Scientist: The target is thioredoxin from Mycoplasmatota: MYKKLLKNELNNQHLNGKAIVAFRAVWCPPCQMIEPELKRLTEENEDINVFDFDVDQNIEFAREMGVSSIPSLFYYKNGSLINSTKGYMPAEELKKQLEK

The starting nanobody, numbered sequentially along the chain, is: QVQLVESGGGSVQAGGSLRLSCVASGDFELVYAMGWFRQAPGKEREGVAALRKHGRKTYYADSVKGRFTVSLDNAKNTVYLQMNSLKPEDTALYYCAAVNRIIDDYLDPEEYAYWGQGTQVTVSA

Computed backbone of the complex, before any changes:
């Protein structure tokens, strides 16, 4: 599933299995480009969840994760961070990050 | 995989100071939080001090607040525990720990996945 969240809505169950935590902003052109790819990734892969955080509404969480540029993506397997990337990626490349 | 090696333990008289070091290697860029834990003979392992890798958020057990300071040197991948005004009650085996998950209770040893072998601190009266 693809979902826009605030930090207080994220729980440990969300990051079980395959998950992406994404940090984006509405004013950010590459963030606008990656949004349909994030949605397509979840539509084509039922075992993959994406949780999307607007940095302007999640300032402390972005700082907690060390976000220095957007979009920033953090890849989780069974609750554990396995990789992180910055910048635009199509859905196929996003999927590869989760399969490492 | 994160490997952790503690050092800096030893014997000191009450009122003295020690500085523990924990050098991390492996996938340090994936670490979310690090902490110091201790275990005295016959007791359960307990949280002492912890920090998030990013930001300036630190956490301390009530028994050590004002006496102990946890800090991180990112350039050296090293977490420190400065222990001042040591008491005999601080005598324990001290462990460094790390986790690559988002956690809520930074002083709960069950939240942490990677552990060092420990360094002994002995405080004599």
């Amino acid at each position: 599933m693809y979902k826009k969240l605030l930090k207080n809505e994220l729980n440990n169950q969300h990051l079980n299995g395959k998950a992406i935590v994404a940090f984006r902003a509405v004013w950010c052109p590459p963030c606008q480009m990656i949004e349909p790819e994030l949605k397509r990734l979840t539509e084509e892969n039922e075992d993959i969840n994406v949780f999307d955080f607007d940095v302007d509404q999640n300032i402390e969480f972005a700082r907690e994760m060390g976000v220095s540029s957007i979009p920033s993506l953090f890849y989780y397997k069974n609750g554990s961070l396995i990789n992180s990337t910055k910048g635009y990626m199509p859905a196929e490349e996003l999927k590869k990050q989760l399969e490492k | 995989q994160v490997q952790l090696v503690e050092s800096g333990g030893g014997s000191v008289q009450a009122g003295g100071s020690l500085r523990l070091s924990c050098v991390a290697s492996g996938d340090f860029e994936l670490v979310y939080a690090m902490g110091w834990f201790r275990q005295a003979p016959g007791k359960e392992r307990e949280g002492v001090a912890a920090l998030r890798k990013h930001g300036r958020k630190t956490y301390y057990a009530d028994s050590v607040k004002g006496r102990f300071t946890v800090s991180l040197d990112n350039a050296k991948n090293t977490v420190y525990l400065q222990m001042n005004s040591l008491k005999p009650e601080d005598t324990a085996l001290y462990y460094c720990a790390a986790v690559n998950r988002i956690i809520d209770d930074y002083l709960d040893p069950e939240e942490y996945a990677y552990w060092g072998q420990g360094t002994q601190v002995t405080v004599s009266a």

Colleague: Every structure and binding effect here is computed by a model rather than measured.

Scientist: The first variant combines R56F and R101I. The binder's Arg56, in CDR2, has no steady contact, while Arg101, in CDR3, grazes the target's Asn12, Asn78, Gly79 and Ser80. Is it better, worse or a tie?

Colleague: Far worse in the prediction, with no reliable pose. Both replacements trade charge for a hydrophobic group, which may not suit the polar patch near Arg101.

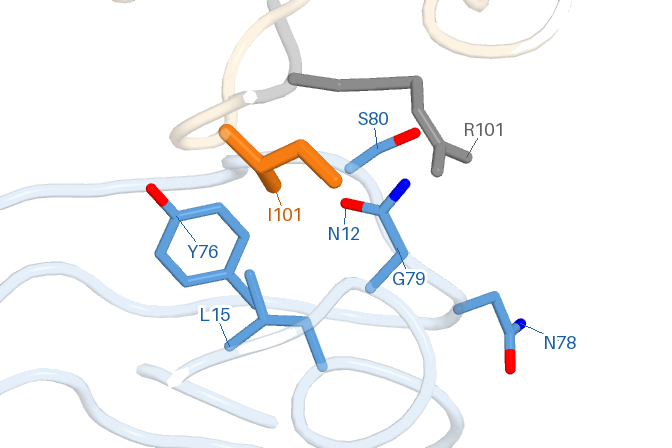
R101I near target Asn12, Asn78, Gly79 and Ser80, with the old side chain gray, the new one orange and target residues blue. Each close-up shows one of several predicted models, with close polar atoms joined by dashes; some don't hold up in repeat predictions, and the text doesn't count them.

Scientist: What about R52K with R101M? Arg52, in CDR2, lies against the target's Glu64 and forms salt bridges with it and Glu60. Stronger or weaker?

Colleague: Predicted binding is much weaker, and the placement becomes uncertain. Lysine keeps the charge at 52, so that alone doesn't preserve this variant's interface.

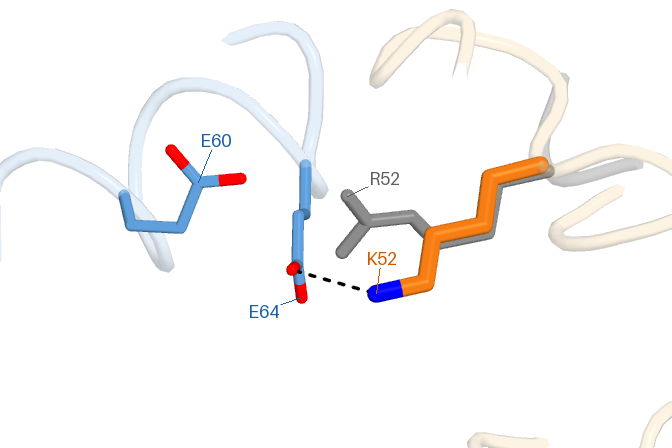
R52K beside target Glu60 and Glu64.

Scientist: Take L30P with I102V. Leu30, in CDR1, rests on the target's Leu81 and Ile82, and Ile102, in CDR3, on its Phe61 and Met65. Does affinity rise or fall?

Colleague: Predicted affinity falls sharply, and no clear pose emerges. Both replacements shorten hydrophobic side chains, probably weakening the nonpolar packing.

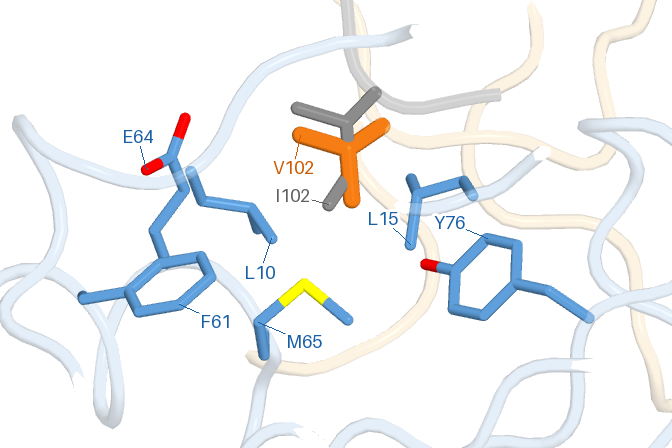
I102V near target Phe61, Met65 and Tyr76.

Scientist: Would G55R with N100R loosen the grip? Gly55, in CDR2, brushes the target's Arg63, and Asn100, in CDR3, shares a backbone hydrogen bond with its Leu81.

Colleague: Yes, the modelled grip loosens greatly, leaving no dependable pose. Arginine at 55 may repel Arg63, or its bulk at 100 may disturb the backbone pairing.

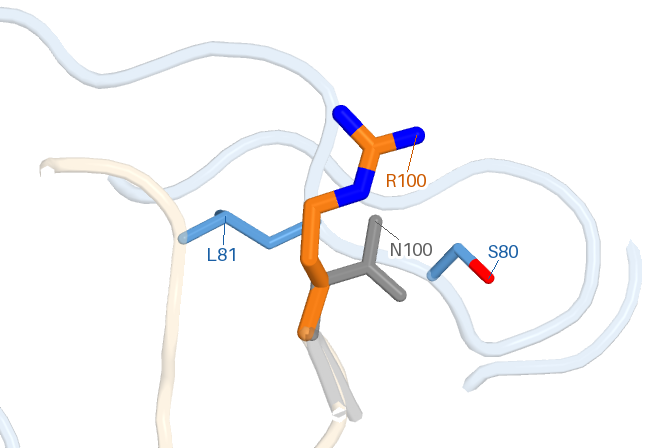
N100R by target Ser80 and Leu81, overlaid on the earlier pose.

Scientist: Would N100T with R101T be worth keeping? These change the binder residue paired with Leu81 and its neighbour near Asn78.

Colleague: No, predicted binding declines steeply, without a settled pose. Adjacent branched threonines might reshape CDR3, or the arginine's reach may be missed.

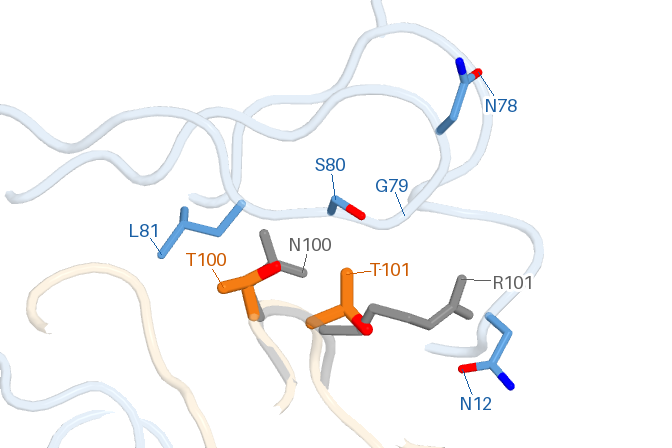
N100T and R101T near target Asn78, Gly79, Ser80 and Leu81, overlaid on the earlier pose.

Scientist: How do you rate H54N with Y106M? His54, in CDR2, sits against the target's Met65 and Gly66, and Tyr106, in CDR3, only skims its Glu64.

Colleague: Far worse, by the prediction, with the placement unresolved. Both positions lose a ring, and histidine's flat face may be the greater loss because it makes more contact.

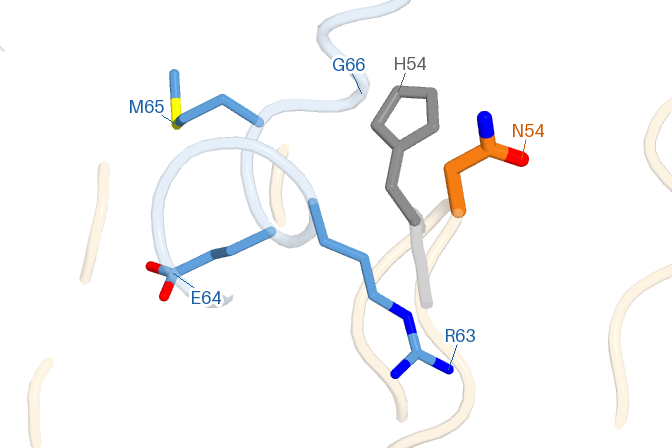
H54N by target Glu64, Met65 and Gly66, overlaid on the earlier pose.

Scientist: Is L30P with R56T stronger or weaker? Leu30 covers the target's Leu81 and Ile82, while Arg56 has no regular partner.

Colleague: Much weaker as modelled, with no convincing pose. Both variants containing Pro30 fare badly, so I suspect its short side chain and constrained backbone, though it never appears alone.

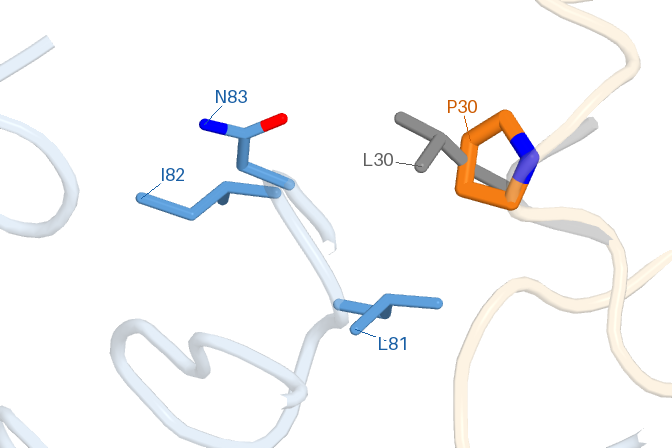
L30P near target Leu81, Ile82 and Asn83, overlaid on the earlier pose.

Scientist: Does Y32H with R52Y gain or lose affinity? Tyr32, in CDR1, hydrogen-bonds to the target's Glu64 and presses against Glu64 and Met65. Arg52 bridges to Glu60 and Glu64.

Colleague: It loses much of its predicted affinity and has no trustworthy pose. Two partners of Glu64 change together, and the new rings may present their donors in unsuitable places.

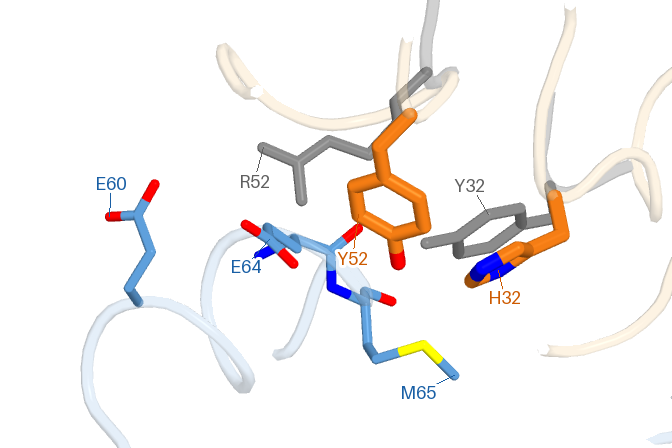
R52Y and Y32H near target Glu60, Glu64 and Met65.

Scientist: Would K57Y with R101H cost any grip? Lys57, in CDR2, makes no lasting contact, and Arg101 lightly meets the target around Asn78.

Colleague: Yes, the computed grip is far looser and the pose uncertain. Such light contacts don't explain so large a drop, though histidine lacks arginine's reach and dependable charge.

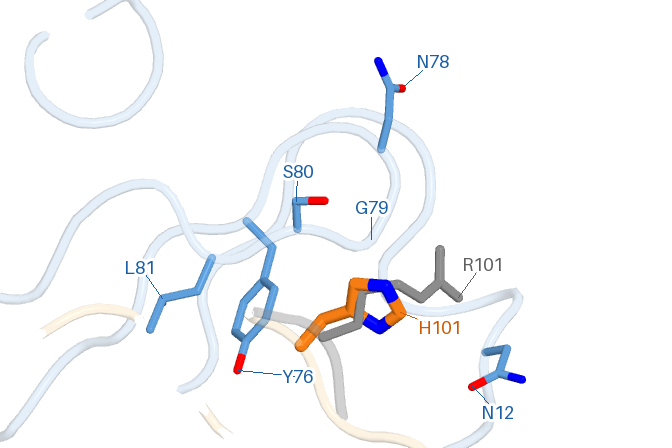
R101H near target Asn12, Asn78, Gly79 and Ser80, overlaid on the earlier pose.

Scientist: Is R52V with R101H worth adopting? It changes the arginine facing the target's glutamates and the one near its Asn78.

Colleague: No, predicted binding drops heavily, with no firm placement. Valine's side chain cannot hydrogen-bond to Glu64, and His101 may contribute too. The starting design remains the running best.

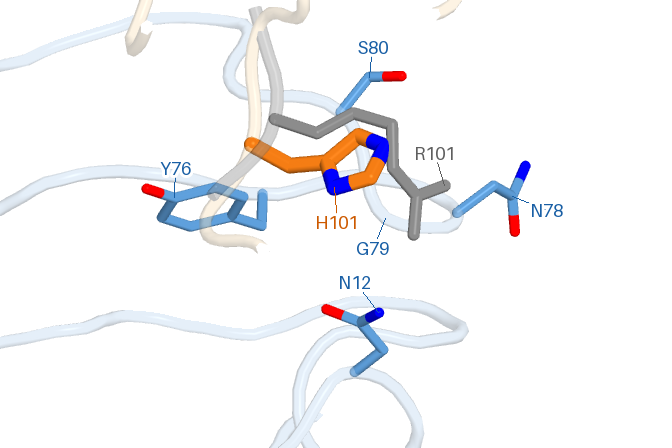
R101H beside target Asn12, Tyr76, Asn78 and Gly79.

Scientist: Now V99T with N100T, both in CDR3. Val99 has no steady contact, and Asn100 pairs with the backbone of the target's Leu81. Better, worse or a tie?

Colleague: Better in the prediction, so both replacements enter the running best. Thr99 still has no regular partner, and Thr100 keeps the backbone bond. The binder's Arg101 now hydrogen-bonds to the backbone of Asn78, and Ile102 gains contact with the target's Tyr76. The loop probably settles differently, benefiting the neighbouring residues. Since Thr100 works here, R101T becomes the likelier problem in their earlier pairing.

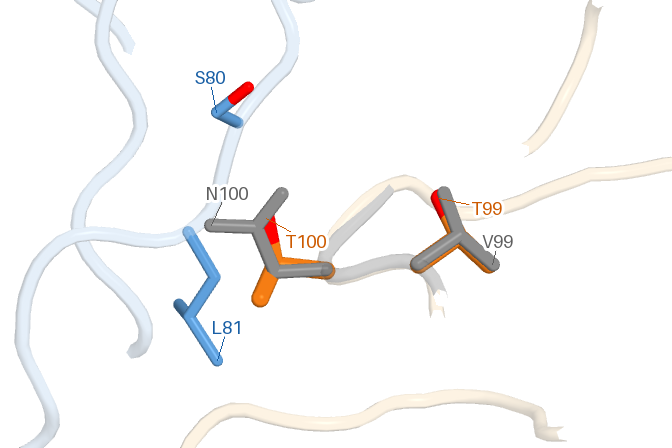
N100T and V99T near target Ser80 and Leu81.

Scientist: On that running best, is G55I with T100N stronger or weaker? Gly55 just reaches the target's Arg63, and Thr100 holds the backbone bond to Leu81.

Colleague: Weaker, as predicted. Ile55 meets Arg63 and Glu64, and His54 also reaches Glu64. Asn100 keeps the backbone pairing, adds a hydrogen bond to Leu81's backbone and touches Ser80. But Arg52 loses its salt bridge to Glu60. The bulky isoleucine may shift CDR2 unfavourably despite the added contacts.

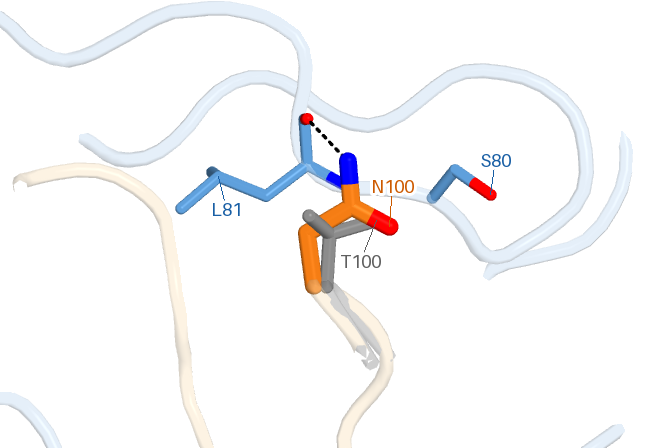
T100N beside target Ser80 and Leu81.

Scientist: What happens to affinity with R52S and G55L? Arg52 engages the target's Glu60 and Glu64, while Gly55 hardly meets Arg63.

Colleague: Predicted affinity falls a long way, and no pose is convincing. Serine may be too short to reach Glu64, and leucine may crowd the target's helix.

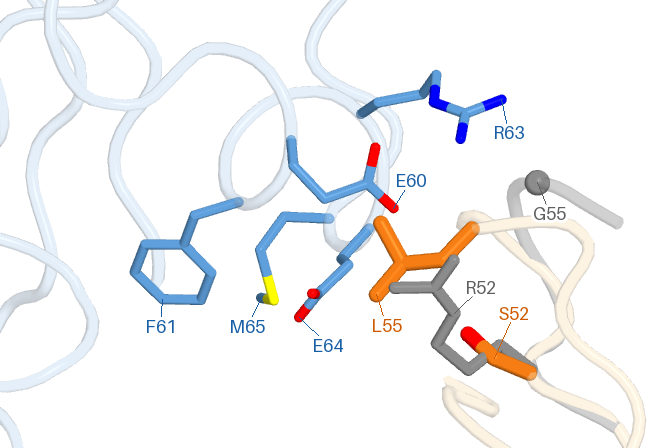
G55L and R52S near target Glu60, Arg63 and Glu64, overlaid on the earlier pose.

Scientist: Would R52Q with G55A loosen the grip? Again, these are the salt-bridging arginine and the glycine near Arg63.

Colleague: No, the modelled grip tightens, and both replacements join the running best. Gln52 gives up the salt bridges but hydrogen-bonds to Glu64 and rests against it. Ala55 nestles against Arg63 and Glu64. The binder's His54 gains contact with Glu64, and its Asp104 forms a salt bridge with the target's Lys7. A well-placed neutral donor apparently suffices at 52, and a methyl group fits at 55.

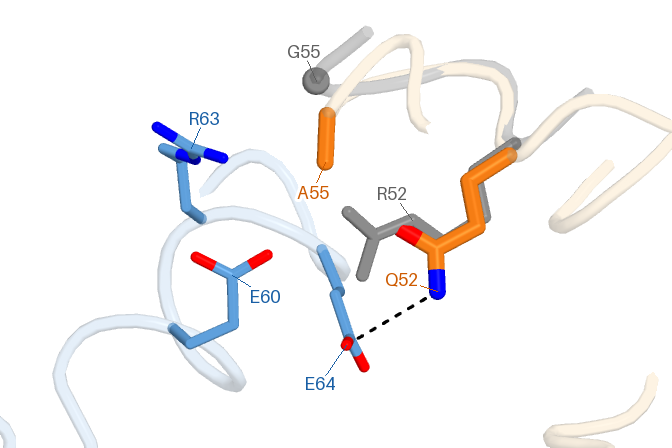
R52Q and G55A beside target Glu60, Arg63 and Glu64.

Scientist: Would Y32D with T100V be worth keeping? Tyr32 engages the target's Glu64 and Met65, and Thr100 pairs with Leu81.

Colleague: No, predicted binding declines drastically, with no reliable placement. Aspartate removes the ring and brings negative charge toward Glu64. Valine could in principle keep a backbone bond, so I suspect Asp32 more.

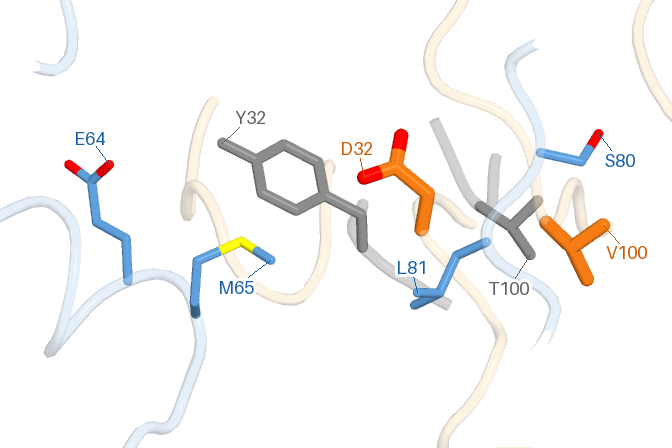
T100V and Y32D near target Glu64, Met65, Ser80 and Leu81.

Scientist: How does R101T with E110D rate? Arg101 now hydrogen-bonds to the backbone of the target's Asn78 and lies against Gly79. Glu110, in CDR3, has no steady contact.

Colleague: Far worse in the prediction. Thr101 bonds to the backbone of Gly79 instead, and Asp110 remains without a partner. The short threonine probably cannot match arginine's fit along that target loop, though an indirect effect of Asp110 is possible.

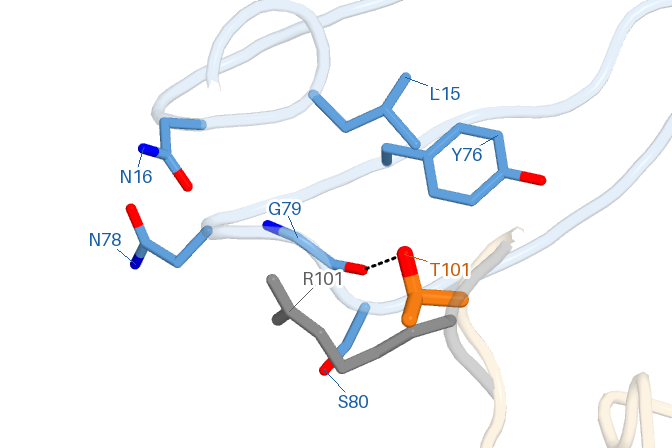
R101T near target Asn78, Gly79 and Ser80.

Scientist: Is Y32K with E111Y stronger or weaker? Tyr32 meets the target's Glu64 and Met65, while Glu111, in CDR3, touches nothing consistently.

Colleague: Predicted binding is far weaker and the pose unresolved. Lysine might complement Glu64, but it lacks a ring to lay against Met65. Tyrosine's combination of shape and hydroxyl seems hard to replace.

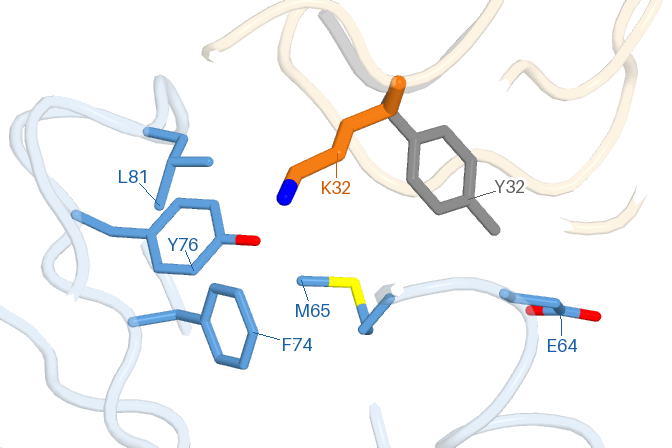
Y32K near target Glu64 and Met65, overlaid on the earlier pose.

Scientist: Does L30Y with H54S gain or lose affinity? Leu30 contacts the target's Leu81 and Ile82, and His54 spans its Glu64, Met65 and Gly66.

Colleague: It loses predicted affinity. Tyr30 keeps both hydrophobic partners, but Ser54 retains only Glu64. The lost coverage of Met65 and Gly66 is the likelier cause.

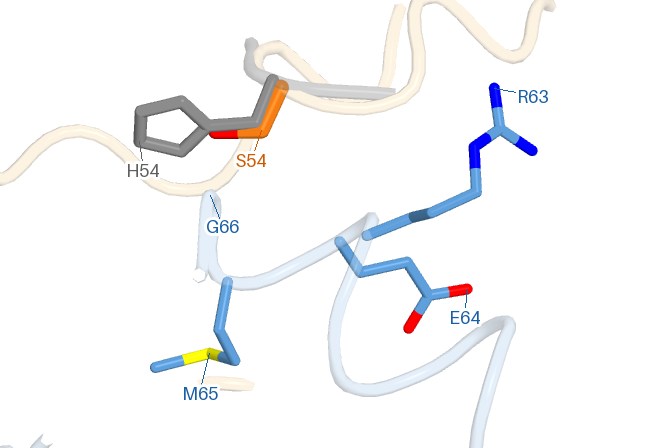
H54S beside target Glu64, Met65 and Gly66.

Scientist: Would A55G with T100N loosen the grip? Ala55 sits against the target's Arg63 and Glu64, and Thr100 pairs with Leu81.

Colleague: No, the modelled grip stays about the same, and the running best stands. Gly55 only grazes its partners, and the binder's Arg56 comes near the like-charged Arg63. Asn100 keeps the backbone pairing, adds a bond to Leu81's backbone and touches Ser80. These effects may cancel, or both may be small. Asparagine's acceptability here also points toward Ile55 as the trouble in their earlier pairing.

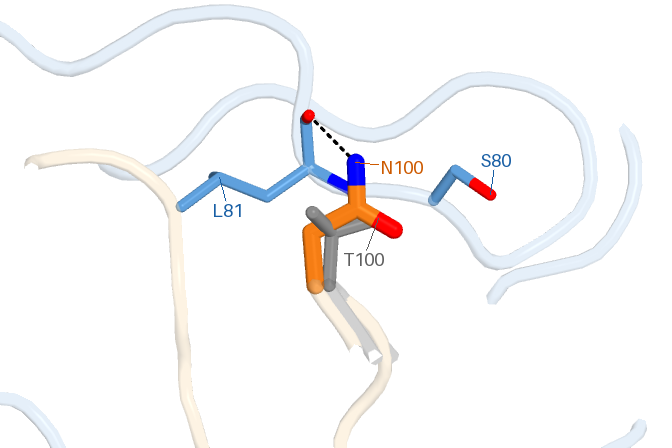
T100N next to target Ser80 and Leu81.

Scientist: Which design is best overall?

Colleague: The one carrying R52Q, G55A, V99T and N100T. It has a confidently modelled interface and is predicted to bind far better than the start: QVQLVESGGGSVQAGGSLRLSCVASGDFELVYAMGWFRQAPGKEREGVAALQKHARKTYYADSVKGRFTVSLDNAKNTVYLQMNSLKPEDTALYYCAATTRIIDDYLDPEEYAYWGQGTQVTVSA

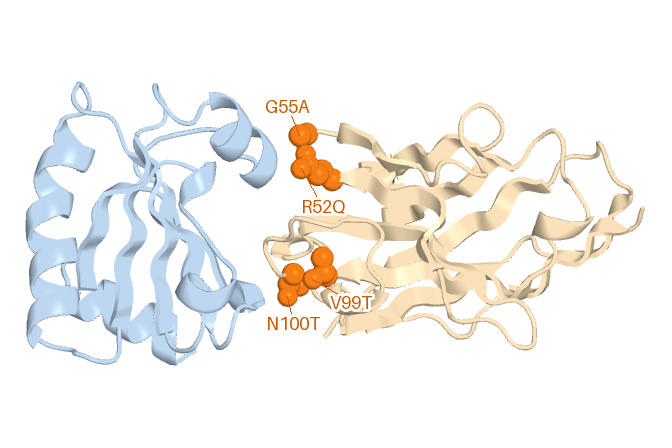
The final complex, with the target pale blue, the binder pale orange and side chains that differ from the start as orange spheres.

Scientist: So what does this target want from a binder?

Colleague: Around the target's Glu64 and Met65, the predictions favor the binder's Tyr32 for its ring and hydrogen bond, Gln52 as a neutral donor, His54 for broad coverage, and a small alanine or glycine at 55.

They also favor hydrophobic packing, with Leu30 against the target's Leu81 and Ile82, and Ile102 against its Phe61, Met65 and Tyr76. Position 100 bonds to Leu81 through the backbone and accepts threonine or asparagine, with Thr99 possibly supporting the loop. The long Arg101 reaches the target's Asn78, and the acidic Asp104 pairs with its Lys7.

They disfavor proline at 30, charge at 32, bulk at 55, shorter side chains at 54 or 102, and replacing Arg101. Because the replacements come in pairs, each of these preferences is an inference.